# A nanobody against a Psychromonas outer membrane beta-barrel protein

The starting design is a 125-residue nanobody (VHH) that sits against loops and strands of its target, an outer membrane beta-barrel protein from Psychromonas.

Target sequence: MKLYTYPLSALLLASPSLFAKDFSGHRVGIGMVDSGYLPKNVVLVEYGYEFNRIIGVNISGSSYEEDYYQDWLKYDGTYARISSDIGYTFDFNGWDLKPYALIGMIHLSESNTLSNSSTTEMQYGGGIRATLDFGGYVDLAFKAMDLQDRDGNESSLTIGYKF

Starting design: EVQLVESGGGLVQPGGSLRLSCAASGVTFGYNAMGWFRQAPGKGREFVATHSRSGNGERTNYADSVKGRFTISRDNAGNSVYLQMNSLRAEDTAVYYCLFIKLSEYNARVLDFYWGQGTQVTVSS

Folding the sequences together gives this model.
């Protein structure tokens, strides 16, 4: 793994390593996910880490609640995601842009008044993330998965801060 | 085709008891729930009780208005459901509908409802 976070900076006149752009960092964000398996868009919260200009990881969560028939029938869903995004960060003046492909997993934990169900599925897809030099970012992602008897496609739009 | 036959309704004095029965036919293998809704004159259908069987085992649910007075049970084969109604009150007067719900093993959002024709319960002096 190539990491720019731990170069030989102390002895190589540290100055050259101090001027190189570091693409690594943490990011936190909030957004909305539109999916084929829920009737409404839901809020998504995410955390990611960029190892370098190519590889990052992401975790995110969302939830959904719905009541039917004067509240006796309740539906709860919790959706936890982890993924790796692989692409290339193109650096421009004042901002950068990372088109990427992703592979990951989602755990769907769902229940209603009558029963519970859960499943873990593989996800795949891609997206694009734009990050300003001060750290603000916008991310658009598309993910697919095979769900039995449901549309497993997701699209999401998130904003956040890389630090 | 799922068909439901209710029985056990009738006239009873306040404080009395009744036992409703519902037999399901045409049911297929799978996860399901059975239960009761009721409808008083001029009102909508109101949840009373359910008994579900799924991969999580058995689960019962009761409306707050009947907790402690009504008990739902199911035969071992799972084709019949019973509602024991104790300490009956005038406000329990309604048509009681048997309900069968097909559940999905894979999708908690898929619920298929099948209703009986109803049985009258009247609580009056």
């Amino acid at each position: 793994m190539k990491l720019y976070t731990y170069p030989l900076s102390a002895l190589l006149l540290a100055s050259p390593s101090l001027f190189a752009k570091d693409f690594s960092g943490h990011r936190v964000g909030i957004g909305m996910v539109d999916s084929g398996y829920l009737p409404k868009n839901v809020v998504l919260v995410e955390y990611g880490y960029e190892f370098n200009r190519i590889i990052g990881v992401n975790i995110s969560g969302s939830s959904y609640e719905e009541d039917y028939y004067q509240d006796w029938l309740k539906y709860d869903g919790t959706y936890a995601r982890i993924s790796s995004d692989i692409g290339y960060t193109f650096d421009f003046n004042g901002w950068d842009l990372k088109p990427y492909a992703l592979i990951g997993m989602i755990h769907l934990s769902e229940s209603n008044t009558l029963s519970n169900s859960s499943t873990t599925e593989m996800q795949y897809g891609g997206g694009i993330r734009a990050t300003l030099d001060f750290g603000g970012y916008v991310d658009l992602a598309f993910k697919a998965m095979d769900l039995q008897d449901r549309d497993g496609n997701e699209s999401s739009l998130t904003i956040g801060y890389k630090f | 085709e799922v068909q439901l036959v209710e029985s056990g309704g009738g006239l009873v004095q306040p404080g009395g008891s009744l036992r409703l029965s519902c037999a399901a036919s045409g049911v297929t293998f799978g996860y399901n729930a059975m239960g009761w809704f009721r409808q008083a004159p001029g009102k909508g259908r109101e949840f009373v009780a359910t008994h579900s069987r799924s991969g999580n085992g058995e689960r019962t649910n009761y409306a707050d208005s009947v907790k402690g007075r009504f008990t739902i049970s199911r035969d071992n084969a799972g084709n019949s459901v019973y509602l024991q109604m104790n300490s009956l009150r005038a406000e329990d007067t309604a048509v009681y509908y048997c309900l069968f719900i097909k559940l999905s093993e894979y999708n908690a959002r898929v619920l298929d409802f099948y209703w009986g024709q109803g049985t009258q319960v009247t609580v009056s002096s």

Numbering is sequential along each chain, with no antibody scheme. All structures and outcomes here come from computation, not experiment.

The binder's CDR2 loop lies along target residues Asn112 to Asn116, and side chains from all three CDRs gather around target Leu114. Binder Phe37, Phe47 and Phe113 meet target Trp72, while CDR3 also reaches target Tyr75 and Arg150.

Each design adds a binder mutation to the reference, meaning the best design so far, and is compared with it.

## CDR3 near target Arg150, and the flank of CDR2

After p.Asn107Asp, does the binder attach better than before?

Prediction: No, about as before, so the reference stays. Binder Asn107 rests against target Arg150, and aspartate adds a salt bridge there. However, it lies near the like charge of target Glu110, and binder Arg109 loses its bridge to target Glu66. These effects may cancel.

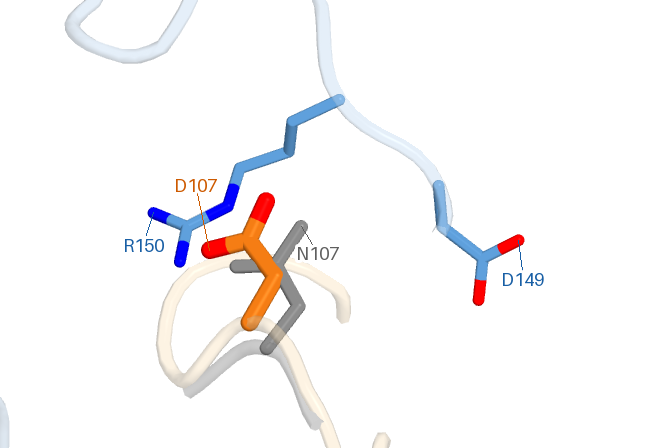
Close-up of p.Asn107Asp, with the old side chain gray, the new one orange, and target Asp149 and Arg150 blue. The close-ups each come from a single predicted structure, whose polar contacts are dashed; the description keeps to bonds found in a majority of the models.

How does p.Tyr106Gln alter recognition of the target?

Prediction: Recognition is essentially unchanged. Binder Tyr106 touches target Gln148 and hydrogen-bonds through its backbone to target Arg150. Glutamine instead bonds to the backbone of target Gln148 and, through its own backbone, to target Ser117. Binder Phe113 leaves target Trp72, yet the trade appears even.

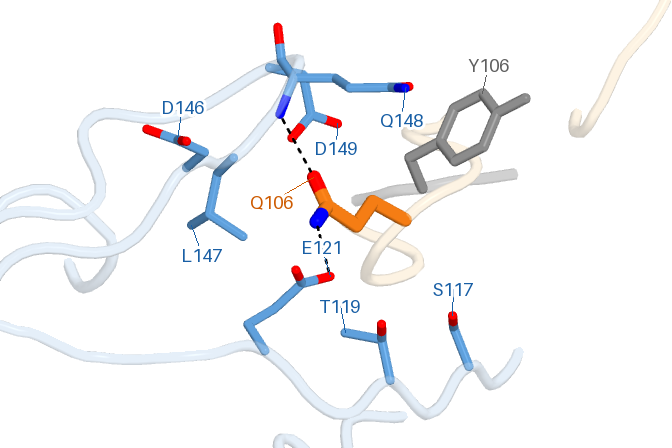
The p.Tyr106Gln site with target Ser117, Thr119 and Gln148.

True or false: would p.Arg59Ala cost the design some binding?

Prediction: False; binding is retained, and the reference stands. In CDR2, Arg59 hydrogen-bonds to target Asn112, Thr113 and Asn116 and lies across target Leu114 and Ser115. Alanine keeps no lasting contact, so even a well-connected side chain can apparently be dispensable.

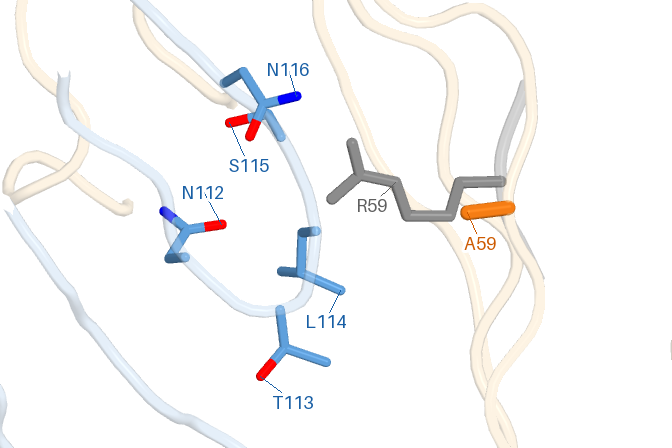
The p.Arg59Ala site along target Asn112 to Asn116.

What does p.Tyr106Asn do to the interaction?

Prediction: It loosens the interaction. Asparagine touches and hydrogen-bonds to target Gln148, but the backbone bond to target Arg150 goes. Binder Arg109 and Leu111 also part from target Glu66 and Leu73, respectively. New contacts with target Ser115 and Trp72 seem not to compensate.

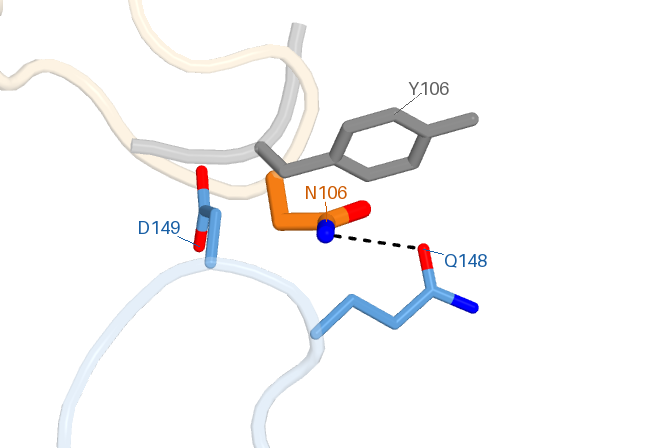
The p.Tyr106Asn site with target Gln148 and Asp149.

Does the binder attach better after p.Tyr106Phe?

Prediction: No, much as before. Phenylalanine preserves both the contact with target Gln148 and the backbone bond to target Arg150, suggesting that the tyrosine hydroxyl contributes little.

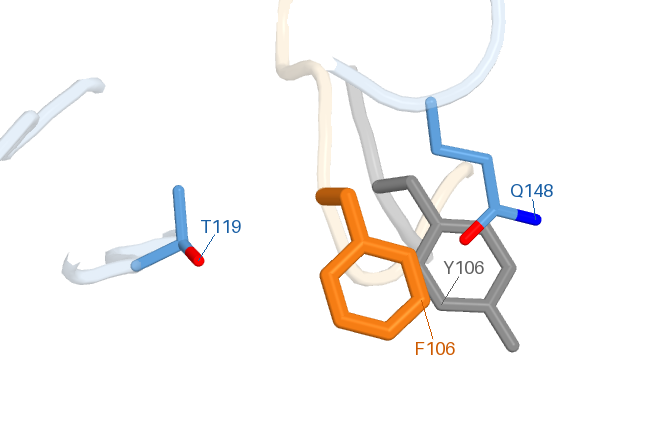
The p.Tyr106Phe site with target Thr119 and Gln148.

How does p.Tyr106Met change the way the binder recognises the target?

Prediction: Recognition stays about level, and the reference keeps Tyr106. Methionine maintains the same contacts with target Gln148 and Arg150, so an aromatic ring appears unnecessary. Binder Arg45 gains a backbone hydrogen bond to target Gln70, without evident benefit.

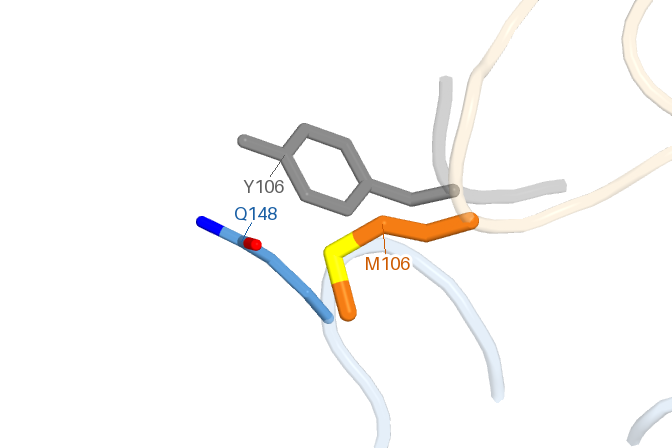
The p.Tyr106Met site beside target Gln148.

## CDR2 and CDR3 around target Leu114 and Gln148

True or false: would p.Ser52Lys cost the design some binding?

Prediction: True, much binding is lost. In CDR2, Ser52 nestles against target Leu114 and hydrogen-bonds to its backbone. Lysine yields no reliable bound arrangement, probably because a long, charged side chain cannot fit where serine does.

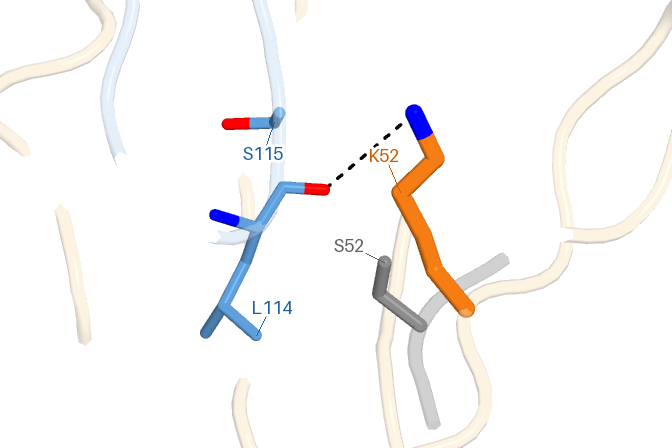
The p.Ser52Lys site with target Leu114 and Ser115.

What does p.Ala108Asn do to the interaction?

Prediction: It weakens the interaction. Binder Ala108 touches target Tyr75 and makes a backbone hydrogen bond to target Asn112. Asparagine engages target Ser115 to Ser117 instead, and neighbouring CDR3 residues lose contacts with target Pro39, Glu66 and Arg150. The larger, polar side chain seems to displace the loop.

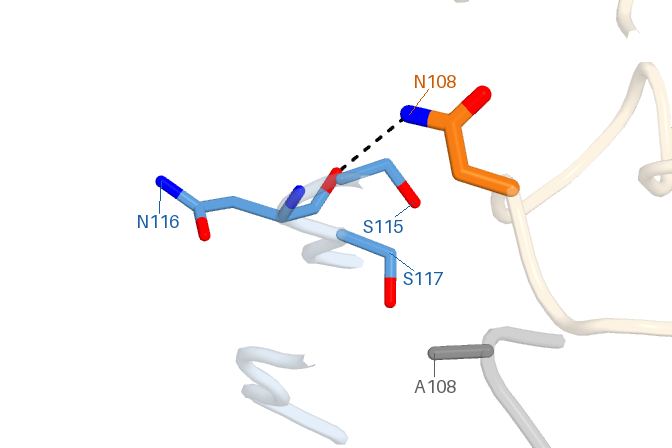
The p.Ala108Asn site with target Ser115 to Ser117, the old binder superimposed on the new pose.

With p.Tyr106Trp, does the binder attach better?

Prediction: No, it attaches less well. Tryptophan touches and hydrogen-bonds to target Gln148, and binder Arg109 gains a salt bridge to target Glu110. As with asparagine, though, the backbone bond to target Arg150 disappears and binder Leu111 leaves target Leu73. That pair of losses, seen with none of the tolerated replacements, may be the cause.

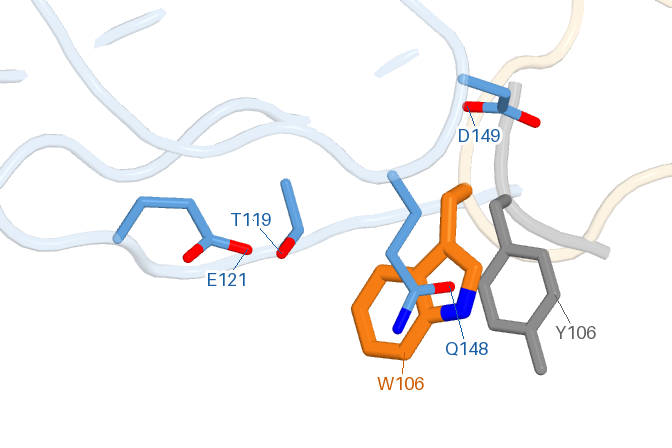
The p.Tyr106Trp site with target Thr119, Glu121, Gln148 and Asp149.

How does p.Ser54Phe alter recognition of the target?

Prediction: Recognition improves, and this design becomes the reference. In CDR2, Ser54 only grazes target Ser115, whereas phenylalanine lays a broad ring against target Ser115 and Asn116. Binder Glu105, Asn107 and Ala108 gain hydrogen bonds to target Ser118, Arg150 and Ser117, respectively. Together these gains plausibly outweigh the lost bridge between binder Arg109 and target Glu66.

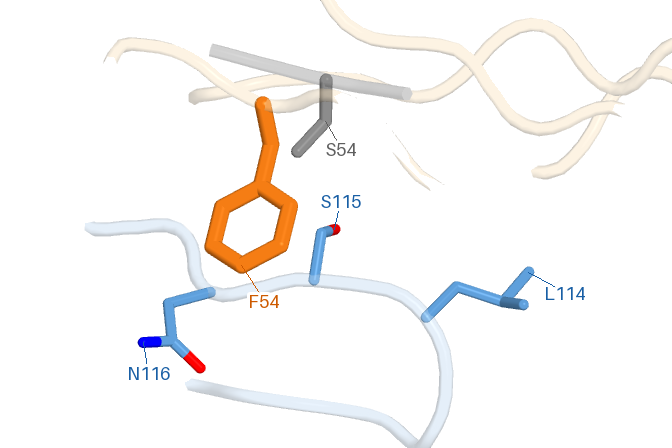
The p.Ser54Phe site with target Leu114, Ser115 and Asn116.

True or false: would p.Ser52Tyr cost the design some binding?

Prediction: True, and the loss is large. Tyrosine removes the serine that bonds to the backbone of target Leu114, and the binder can no longer be placed with confidence. Lysine and tyrosine differ in chemistry but share bulk, which points to limited room.

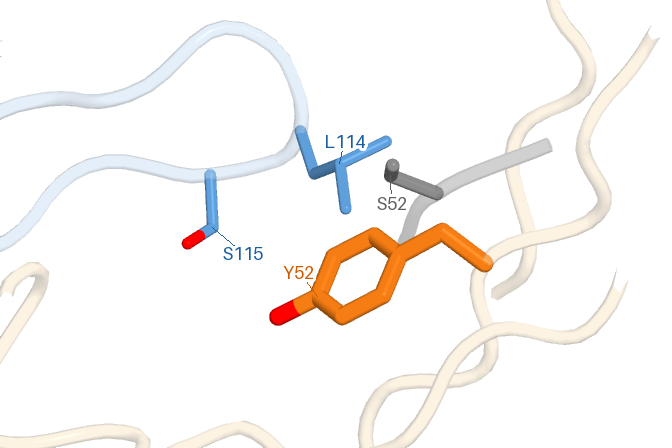
The p.Ser52Tyr site with target Leu114 and Ser115.

## CDR3 between the target's tyrosines and its serine-rich strand

What does p.Arg109Trp do to the interaction?

Prediction: It tightens the interaction, and Trp109 joins Phe54 in the reference. Binder Arg109 lies against target Pro39, Tyr64 and Tyr75, with hydrogen bonds to target Tyr64 and Tyr68. Tryptophan gives up those bonds but presses against all these residues and target Arg150. A wide, uncharged ring probably suits this aromatic patch better than a positive charge near another arginine.

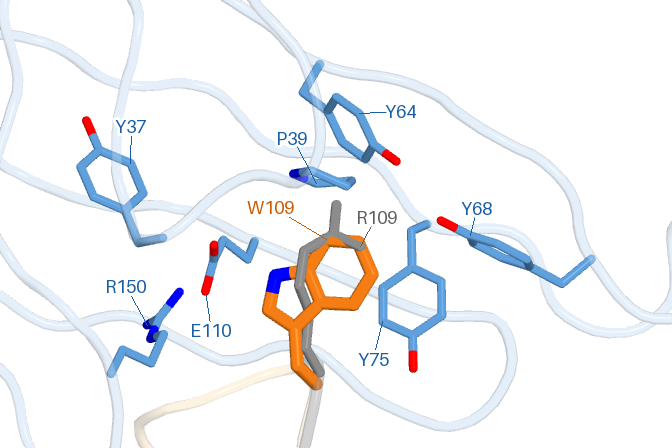
The p.Arg109Trp site among target Pro39, Tyr64, Tyr68, Tyr75 and Arg150.

After p.Leu103Tyr, does the binder attach better than before?

Prediction: No, it attaches far less well. Binder Leu103 leans on target Leu114. Tyrosine keeps that contact and reaches target Ser115, but binder Ser104 and Glu105 lose their backbone bonds to target Ser117 and Ser118. Binder Phe113 also shifts from target Trp72 to Tyr69. The extra bulk may lever CDR3 off the strand.

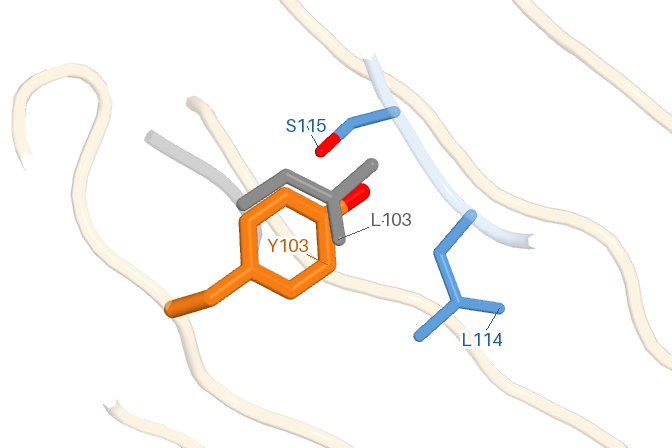
The p.Leu103Tyr site with target Leu114 and Ser115.

How does p.Ser104Gly affect recognition of the target?

Prediction: Recognition worsens. The backbone of binder Ser104 hydrogen-bonds to target Ser117, whereas glycine makes no persistent contact, and binder Glu105 loses its backbone pairing with target Ser118. Glycine's flexibility may leave this stretch poorly aligned.

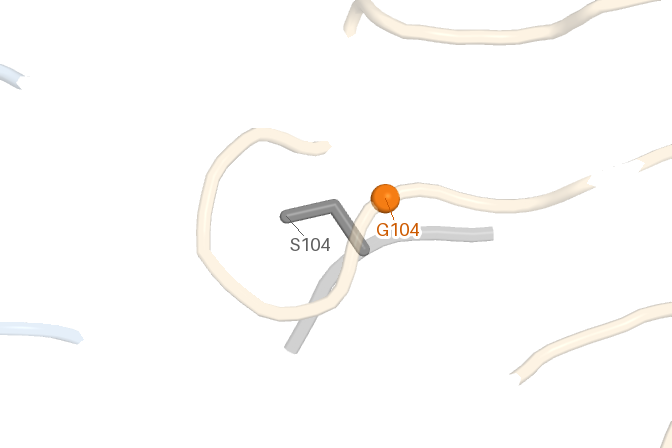
The p.Ser104Gly site, with no target residue near enough to draw.

True or false: would p.Leu103Ser cost the design some binding?

Prediction: True, binding falls sharply. Serine lacks the hydrophobic surface that leucine offers target Leu114, and no dependable complex emerges. Taken with the tyrosine result, this suggests that both size and nonpolar character matter here.

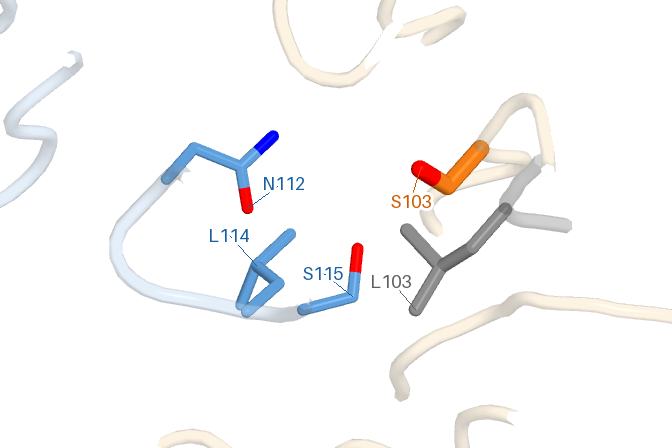
The p.Leu103Ser site with target Asn112, Leu114 and Ser115.

What does p.Asn107Asp do to the interaction in the current reference?

Prediction: It tightens the interaction, and Asp107 is carried forward. Binder Asn107 touches and hydrogen-bonds to target Arg150; aspartate forms a salt bridge with it, despite the nearby negative charges of target Glu110 and Asp149. Binder Trp109 gains contact with target Leu38 and a hydrogen bond to target Glu110, while binder Ala108 replaces Ser104 in bonding to target Ser117. Binder Ala33 leaves target Leu114, and binder Tyr106 loses its bond to target Arg150.

The same mutation is neutral in the starting design. Removing the neighbouring binder Arg109 may explain the difference, although binder Phe54 is also new and could contribute.

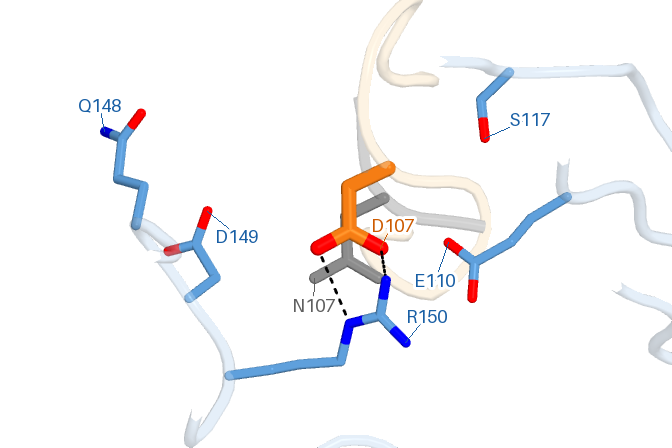
The p.Asn107Asp site with target Glu110, Ser117, Asp149 and Arg150.

Does the binder attach better after p.Trp109Tyr?

Prediction: No, it attaches much less well. Binder Trp109 spans target Leu38, Pro39, Tyr64, Tyr68, Tyr75 and Arg150 and hydrogen-bonds to target Glu110. Tyrosine reaches only target Tyr75 and Arg150, and binder Ala108 loses its bond to target Ser117. The smaller ring seems unable to cover the patch.

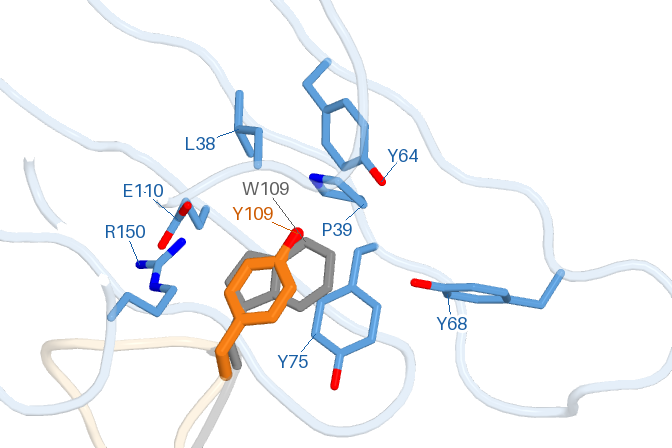
The p.Trp109Tyr site among target Leu38, Pro39, Tyr64, Tyr68, Tyr75, Glu110 and Arg150.

How does p.Asp107Glu alter recognition of the target?

Prediction: Recognition worsens greatly. Glutamate keeps the salt bridge to target Arg150 and adds contacts with target Leu147 and Gln148, but binder Glu105 loses its backbone pairing with target Ser118. The longer side chain may shift the loop, though the contacts do not fully explain so large a drop.

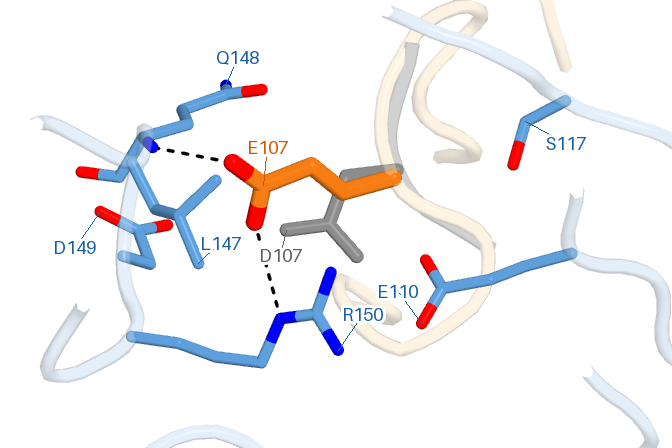
The p.Asp107Glu site with target Glu110, Leu147, Gln148, Asp149 and Arg150.

## The whole interface

The best design overall carries p.Ser54Phe + p.Asn107Asp + p.Arg109Trp. It is predicted to bind far better than the starting design, with moderate confidence in the modelled interface.

Final design: EVQLVESGGGLVQPGGSLRLSCAASGVTFGYNAMGWFRQAPGKGREFVATHSRFGNGERTNYADSVKGRFTISRDNAGNSVYLQMNSLRAEDTAVYYCLFIKLSEYDAWVLDFYWGQGTQVTVSS

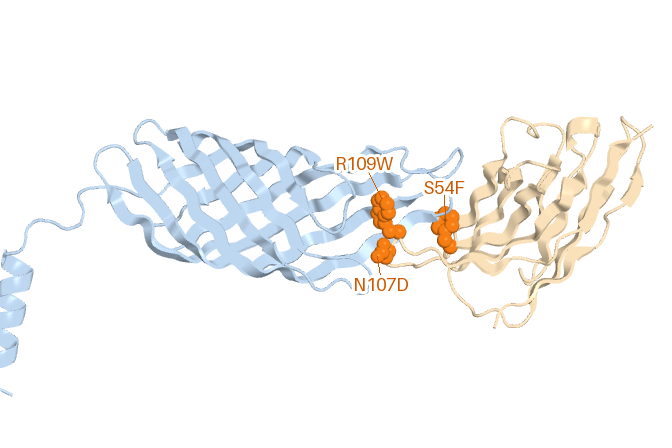
The final complex, with the target pale blue, the binder pale orange, and side chains that differ from the start as orange spheres.

The predictions favour a binder with tryptophan at 109 to cover the target's tyrosine patch and phenylalanine at 54 against target Ser115. With those in place, they favour a short acidic side chain, aspartate, at 107 facing target Arg150.

Around target Leu114, they favour keeping the binder's small, hydrogen-bonding Ser52 and medium-sized, hydrophobic Leu103. Binder Phe37, Phe47 and Phe113 still meet target Trp72, although no mutation tests them. Binder position 59 tolerates alanine and position 106 tolerates glutamine, phenylalanine or methionine, at least in the starting design.

The predictions argue against bulk at binder position 52, tyrosine or serine at 103, glycine at 104, asparagine or tryptophan at 106, glutamate at 107, asparagine at 108 and tyrosine at 109. More broadly, they favour side chains that fit their local space while leaving the CDR3 backbone paired with the target strand at Ser118.